# Design review: a minibinder for a UBC core domain-containing protein

The target is a UBC core domain-containing protein from Eumetazoa.

Target sequence: MSGIALSRLSQERKAWRKDHPFGFVAVPTKNPDGTMNLMNWECAIPGKKGTLWEGGLYKLRMLFKDDYPSSPPKCKFEPPIFHPNVYPSGTVCLSILEEDKDWRPRLPHTRISIIVQIKQLIYKPNDNANRMDYEKRVRAQAKKFAPT

Starting binder sequence: MSKKKFDEDGVETARITIRAMIKMAKERGNAEFMLDVLGQISKAKELSDEEKKKYEKEVKKLLKEQ

Modelled complex:
């Protein structure tokens, strides 16, 4: 039972519900008894218009630990997406999500809004040696995650 | 006289996004997810009131099934 983590996540939920970008969804899951689970969030991130990601809506889960906000959430695409900053498991590998790198626990920022930053980082062009294969895979996954 | 065609790229992007959000809302069975999607449809300025009402009706059906 963590009062600090729950209090912070309750405040972040209120802020997110008040205003957030179109196409993004971030909501807590429900426990079997119907109560809110603030430690486990179902999220969606829209593909950016004008990129290879366009047309997709990408499911993301955010998992918070009891020592939040000291530790970052674990962010995991479900199902996994193909991207240099996403492990085969779907787990996002970004320095802003690492406690010993760029995670900022003391800022009042809503950490639910970190999915906006994930969008910006994930939609940057990949310039590695396998660019053609990368682009082919991104197009296929956008098709897979489109509503039709 | 030459008339520029209306650019609807923003409209079609909004439609695709809304349909995807509705699909996810149905798959998740989460009422808060559905309410969030409903609110976003209402605010979608790219769409006519008639088209918004169509999508809102779909989400309201999902909410009634909860």
């Amino acid at each position: 039972m963590s009062g600090i983590a729950l209090s912070r996540l309750s405040q972040e939920r209120k802020a997110w519900r008040k205003d957030h970008p179109f196409g993004f969804v971030a909501v807590p899951t429900k426990n079997p008894d119907g109560t809110m689970n603030l430690m486990n969030w179902e999220c969606a991130i829209p593909g950016k218009k004008g990129t290879l990601w366009e047309g997709g809506l990408y499911k993301l889960r955010m998992l918070f630990k009891d020592d939040y906000p000291s530790s970052p959430p674990k962010c995991k695409f479900e199902p996994p997406i193909f991207h240099p900053n996403v492990y085969p498991s779907g787990t996002v590998c970004l320095s802003i999500l690492e406690e010993d790198k760029d995670w900022r626990p003391r800022l009042p920022h809503t950490r639910i809004s970190i999915i906006v930053q994930i969008k910006q980082l994930i939609y940057k062009p990949n310039d590695n040696a396998n660019r053609m294969d990368y682009e082919k895979r991104v197009r296929a996954q956008a098709k897979k995650f489109a509503p039709t | 006289m030459s008339k520029k065609k209306f650019d609807e790229d923003g409209v079609e992007t909004a439609r695709i996004t809304i349909r995807a959000m509705i699909k996810m809302a149905k798959e998740r069975g989460n009422a808060e997810f559905m309410l969030d999607v409903l609110g976003q449809i209402s605010k979608a300025k790219e769409l006519s009131d008639e088209e918004k009402k169509k999508y809102e009706k779909e989400v309201k059906k999902l909410l009634k099934e909860q």

Nothing here was measured: every structure and outcome is a computed prediction.

Step 1. The mutation is glutamine 40 to tyrosine, in the binder's second helix. Gln40 rests against target His20 and Phe22 and hydrogen-bonds to the backbone of Gly23 and Phe24. The predicted interface is far worse than that of the baseline, the best design so far. No reliable pose emerges, probably because a bulky ring cannot reproduce the amide's bonds to this target loop.

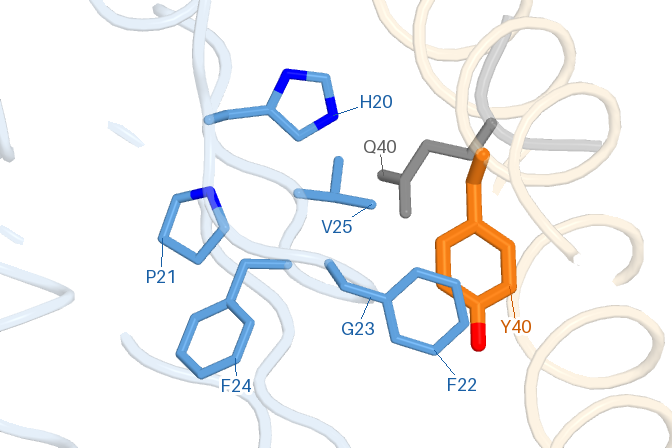
Glutamine 40 to tyrosine near target His20, Phe22, Gly23 and Phe24, with the old side chain gray, the new one orange and target residues blue. These views use one predicted model apiece and draw its polar contacts as dashes; the text counts only contacts that most of the models share.

Step 2. Lysine 23, in the binder's first helix, goes to glutamate. The lysine only grazes target Ala146. The variant is predicted to bind about as well as the baseline, and is not kept. Glu23 lies against target Pro147 and Thr148 and hydrogen-bonds to the latter, while binder Asp7 gains a salt bridge to target Lys49. Contacts with the target's chain end may simply be worth little.

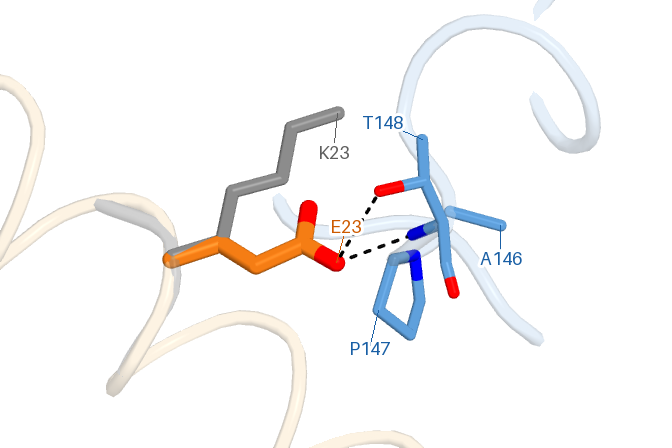
Lysine 23 to glutamate, with target Ala146, Pro147 and Thr148.

Step 3. Methionine 21, in the first helix, goes to arginine. The methionine sits among target Phe22, Gly23, Val25 and Leu57. With this mutation, binding is likely to be far poorer. The binder finds no dependable placement, plausibly because a charge is being buried in a hydrophobic patch.

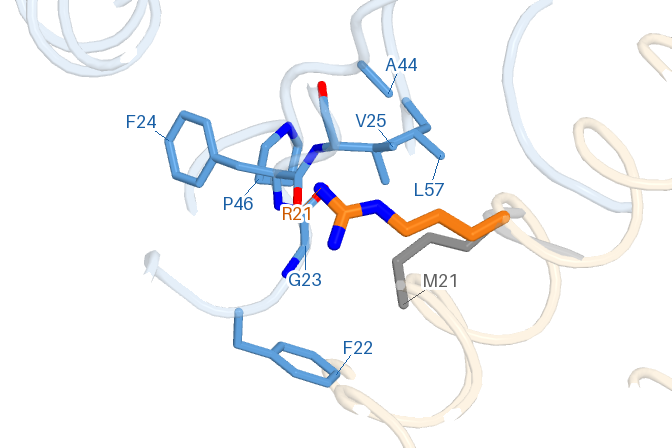
Methionine 21 to arginine, overlaid on the earlier design's pose, with target Phe22, Gly23, Val25 and Leu57.

Step 4. Glutamate 27 goes to aspartate and aspartate 36 to threonine. Glu27, in the first helix, forms a salt bridge with target Lys59; Asp36, in the second, hydrogen-bonds to target His20. Against the baseline, the pair is computed to be much worse. The pose becomes uncertain. Shortening one acid and removing the other could break both polar links, but their effects cannot be separated.

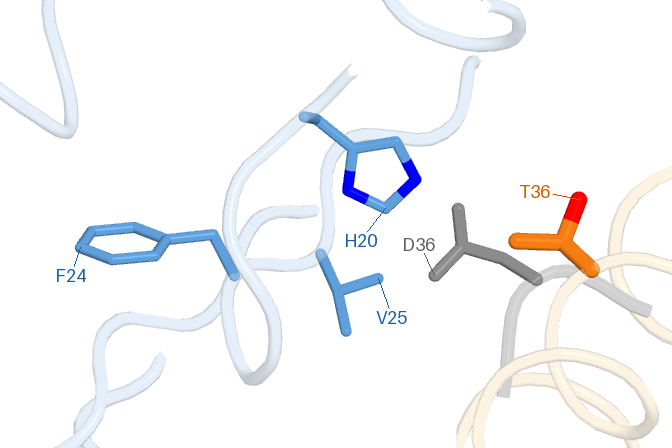
Aspartate 36 to threonine, with target His20, Phe24 and Val25.

Step 5. Aspartate 9 goes to tyrosine, and glutamate 27 again to aspartate. Asp9, early in the first helix, brushes target Lys49, while Glu27 pairs with Lys59. The predicted affinity trails the baseline's. Tyr9 only skims target Glu54, and Asp27 holds no steady contact, apparently too short to reach the lysine. Binder Thr13 gains a hydrogen bond to target Glu54, but binder Met21 and Met24 both leave target Leu57, and Met24 also leaves Ala44. A pose survives with Asp27 here, hinting that Thr36 contributed in step 4.

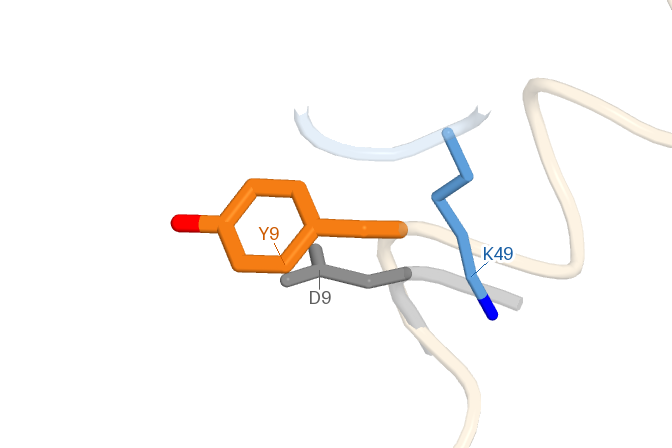
Aspartate 9 to tyrosine, with target Lys49.

Step 6. Arginine 28, in the first helix, goes to tyrosine. The arginine leans on target Glu42 but lies close to the positive Lys59 and Arg61. The modelled interface is better than the baseline's, so Tyr28 is carried forward. The ring contacts target Glu42 and Lys59, and binder Asp36 now touches target Val25. Relief of charge repulsion is the likely reason.

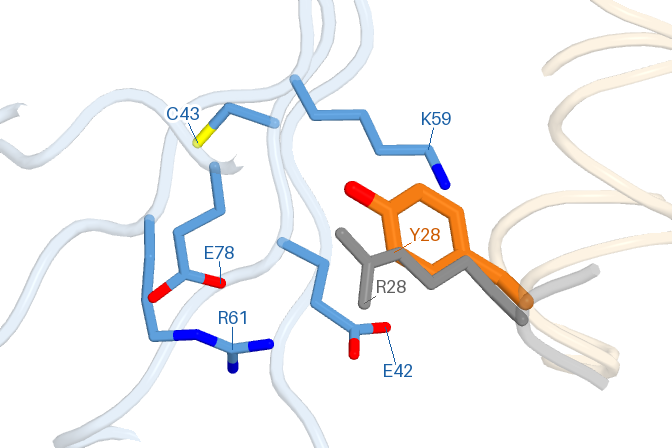
Arginine 28 to tyrosine, with target Glu42, Lys59 and Arg61.

Step 7. Isoleucine 16 goes to histidine and tyrosine 28 to glutamine, both in the first helix. Ile16 touches target Gly55, and Tyr28 touches Glu42 and Lys59. This variant is expected to bind much like the baseline, which stays. His16 has no steady partner, Gln28 keeps both of the tyrosine's, and binder Glu27 loses its salt bridge. This suggests that position 28 needs no ring, and that the bridge is not always essential.

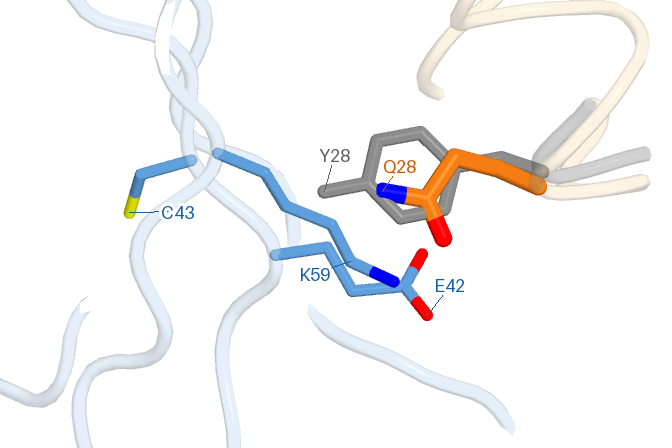
Tyrosine 28 to glutamine, with target Glu42, Cys43 and Lys59.

Step 8. Methionine 24 goes to glutamine and glutamine 40 to isoleucine. Met24, in the first helix, nestles against target Ala44, Leu57, Tyr58 and Lys59, while Gln40 bonds to the backbone of Gly23 and Phe24. With both mutations, binding is likely to be much poorer. No convincing complex forms. One mutation puts a polar group on a largely hydrophobic surface and the other removes a hydrogen-bonding side chain; either could be responsible.

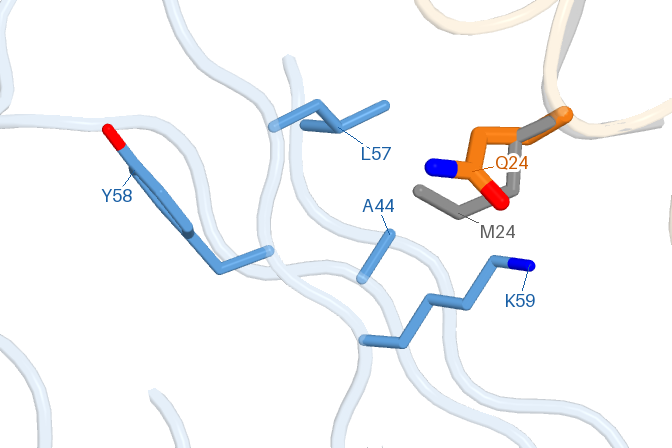
Methionine 24 to glutamine, overlaid on the earlier design's pose, with target Ala44, Leu57, Tyr58 and Lys59.

Step 9. Methionine 21 and phenylalanine 33 both go to leucine. Met21 contacts target Phe22, Gly23 and Leu57; Phe33, in the second helix, covers Val25, Val27 and Ala44. The pair is predicted to improve on the baseline, and both leucines join Tyr28 in the new one. Leu21 touches only target Gly23, and Leu33 keeps the two valines. Target Val25 gains binder Met24 and loses binder Asp36. More compact side chains may let the helices settle better, though neither mutation can be credited alone.

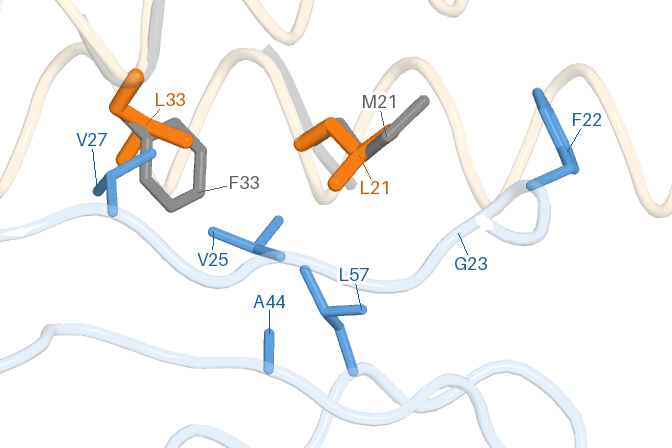
Methionine 21 to leucine and phenylalanine 33 to leucine, with target Phe22, Gly23, Val25, Val27, Ala44 and Leu57.

Step 10. Aspartate 9 goes to proline. In this baseline, Asp9 rests against target Lys49. The computed affinity roughly equals the baseline's, and the mutation is not adopted. Pro9 makes only glancing contact with the lysine. That contact appears dispensable, and proline is often tolerated near the start of a helix.

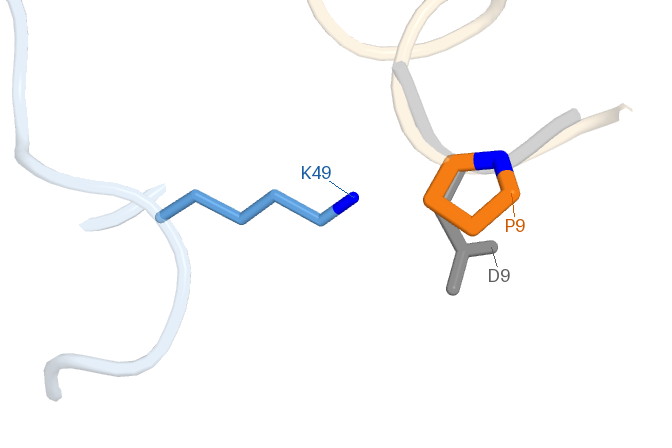
Aspartate 9 to proline, with target Lys49.

Step 11. Glutamate 27 goes to tyrosine and leucine 33 to glutamate. Glu27 pairs with target Lys59, and Leu33 lies on Val25 and Val27. The predicted interface is far worse than the baseline's. No trustworthy pose remains. A carboxylate is a poor partner for two valines, and tyrosine cannot form the salt bridge, so both mutations are suspect.

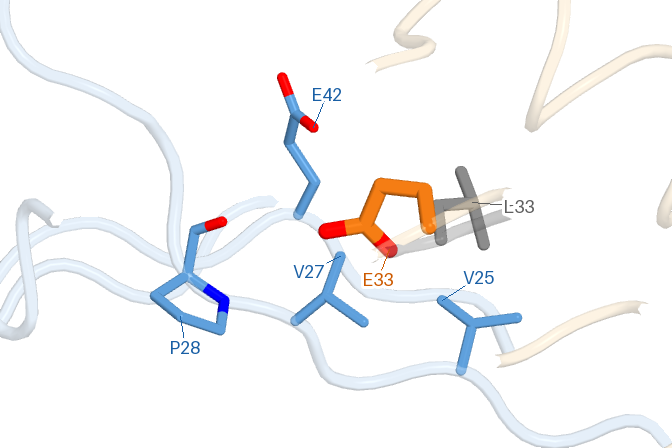
Leucine 33 to glutamate, overlaid on the earlier design's pose, with target Val25, Val27, Pro28 and Glu42.

Step 12. Aspartate 9 goes to glycine and leucine 21 to isoleucine. Asp9 touches target Lys49, and Leu21 touches Gly23. The variant is modelled to bind about the same, leaving the baseline unchanged. Gly9 has no lasting contact, Ile21 shifts onto target Val25 and Leu57, and binder Ala44 meets target Phe22. Position 21 seems to accept more than one aliphatic shape.

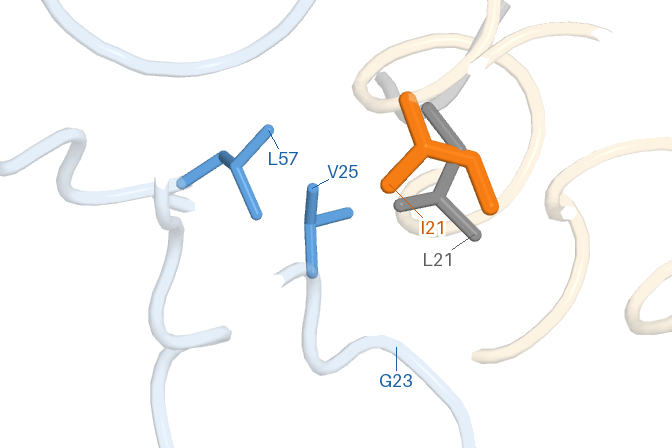
Leucine 21 to isoleucine, with target Gly23, Val25 and Leu57.

Step 13. Leucine 21, which sits against target Gly23, goes to arginine. With this mutation, binding is likely to be far weaker. As in step 3, there is no credible pose. Methionine, leucine and isoleucine are all accommodated here, so the long, charged side chain is the probable obstacle.

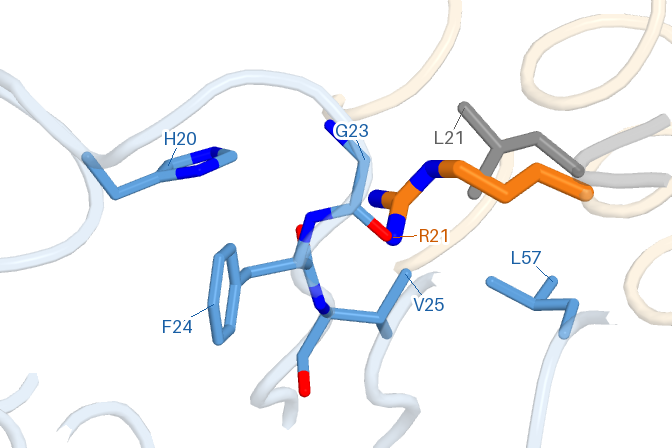
Leucine 21 to arginine, overlaid on the earlier design's pose, with target His20, Gly23, Phe24, Val25 and Leu57.

Step 14. Threonine 17 goes to proline and glutamate 27 to lysine. Thr17, midway along the first helix, contacts target Phe22, and Glu27 pairs with Lys59. Relative to the baseline, the prediction is much worse. Pro17 touches target Pro46 instead, and Lys27 puts a positive charge beside Lys59. Binder Met24 loses target Val25 and Leu57, and binder Glu32 loses target Pro28. A distorted helix and charge repulsion could each contribute.

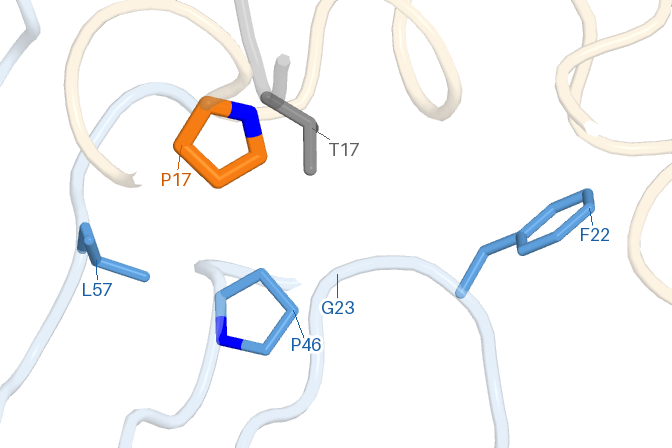
Threonine 17 to proline, with target Phe22, Gly23, Pro46 and Leu57.

Step 15. Tyrosine 28, now resting on target Glu42, goes to leucine. The expected affinity is about level with the baseline's, and Tyr28 stays. Leu28 keeps that contact, and binder Glu32 picks up target Arg17. Binder Met24 loses target Leu57, and binder Asn30 loses its hydrogen bond to target Glu42. With tyrosine, glutamine and leucine faring alike, the gain in step 6 probably comes from removing the arginine.

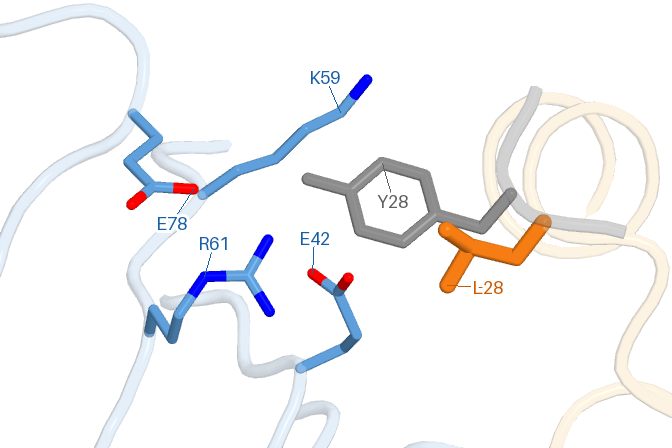
Tyrosine 28 to leucine, with target Glu42, Lys59, Arg61 and Glu78.

Step 16. Methionine 24 goes to leucine and glutamate 58 to methionine. Met24 spans target Val25, Glu42, Ala44, Leu57 and Lys59; Glu58, in the third helix, has no steady target contact. The modelled interface is worse than the baseline's. Leu24 no longer reaches Glu42 or Ala44, and Met58 also lacks a steady partner. Binder Asn30 loses its hydrogen bonds to target Pro28 and Glu42, and binder Glu32 leaves Pro28. Methionine's reach at 24 probably matters, although an indirect effect from position 58 cannot be excluded.

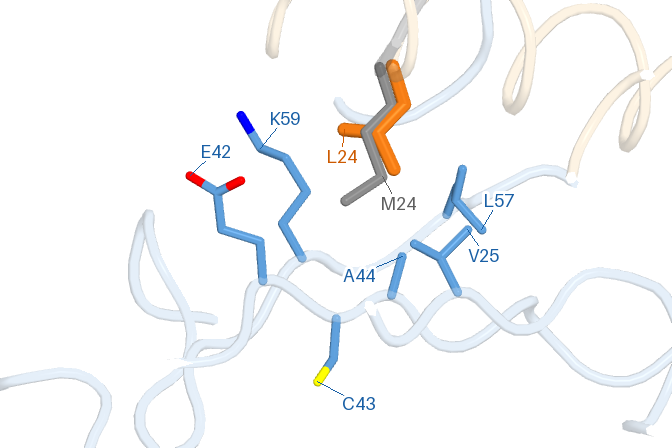
Methionine 24 to leucine, with target Val25, Glu42, Ala44, Leu57 and Lys59.

Step 17. Leucine 33 goes back to phenylalanine, and glutamine 40 goes to serine. Leu33 lies on target Val25 and Val27; Gln40 touches His20 and Phe22 and bonds to the Gly23 and Phe24 backbone. The variant is predicted to bind far worse. Phe33 keeps both valines, but Ser40 retains only Phe22 and the bond to Gly23. Binder Ala14, Met24 and Glu27 lose target Phe22, Val25 and Lys59 respectively, while binder Thr13 and Glu32 gain polar links to target Glu54 and Arg17. Since earlier baselines accommodate Phe33, the short serine is the likelier cause, though it is not tested alone.

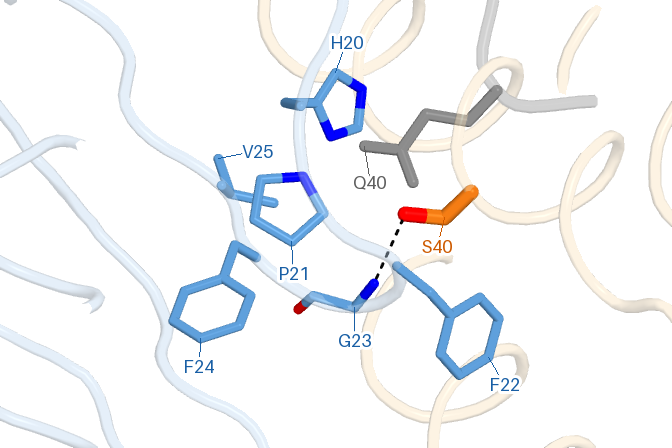
Glutamine 40 to serine, with target His20, Phe22, Gly23 and Phe24.

Step 18. Aspartate 36 goes to tyrosine and lysine 43 to aspartate, both in the second helix. Asp36 hydrogen-bonds to target His20, and Lys43 just brushes Lys18. With these mutations, binding is likely to be much poorer. Tyr36 nevertheless hydrogen-bonds to target Trp16, His20 and the Phe24 backbone and reaches Val25 and Val27; Asp43 has no steady contact. Binder Glu32 gains a salt bridge to target Arg17 but leaves Pro28, binder Ala44 meets target Phe22, and binder Leu33 loses target Val25. The contacts do not readily explain so large a drop.

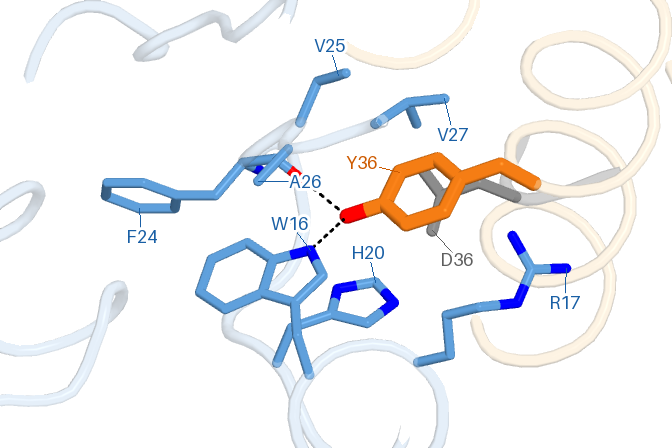
Aspartate 36 to tyrosine, with target Trp16, His20, Phe24, Val25 and Val27.

The best design overall is the baseline from step 9, carrying arginine 28 to tyrosine, methionine 21 to leucine and phenylalanine 33 to leucine. It has a confidently modelled interface and is predicted to bind far better than the starting design.

Final binder sequence: MSKKKFDEDGVETARITIRALIKMAKEYGNAELMLDVLGQISKAKELSDEEKKKYEKEVKKLLKEQ

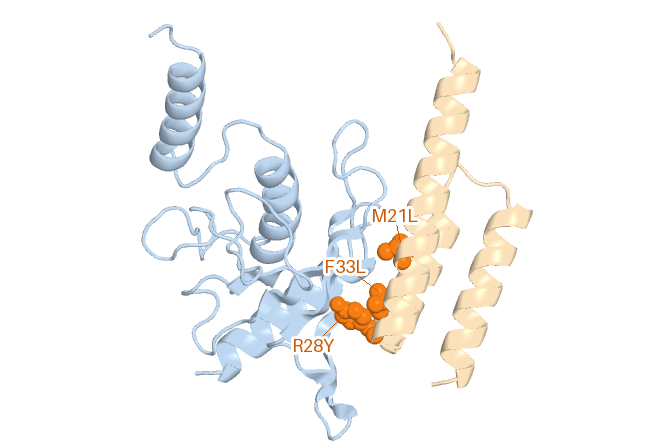
The final complex, with the target pale blue, the binder pale orange and the side chains that differ from the start as orange spheres.

Against this target, the predictions favor a hydrophobic center: leucine or isoleucine at binder position 21, methionine at 24 and leucine at 33, together covering target Gly23, Val25, Val27, Ala44 and Leu57. Binder Ala14, Thr17 and Ile18 lie against target Phe22. Around this center, they favor Gln40 for its bonds to the target's Gly23 and Phe24 backbone, Asp36 beside target His20, Glu27 opposite target Lys59, and an uncharged residue at 28. The evidence for positions 24, 27, 33 and 36 comes only from paired mutations. Binder Asn30 and Glu32 also hold target Pro28, Glu42 and Arg13, but are never mutated, while positions 9 and 23 appear permissive.

The predictions argue against charge in the hydrophobic center, positive residues facing target Lys59 and Arg61, replacing Gln40 and, less certainly, proline in the middle of the first helix. Extra contacts alone are no sign of better predicted binding.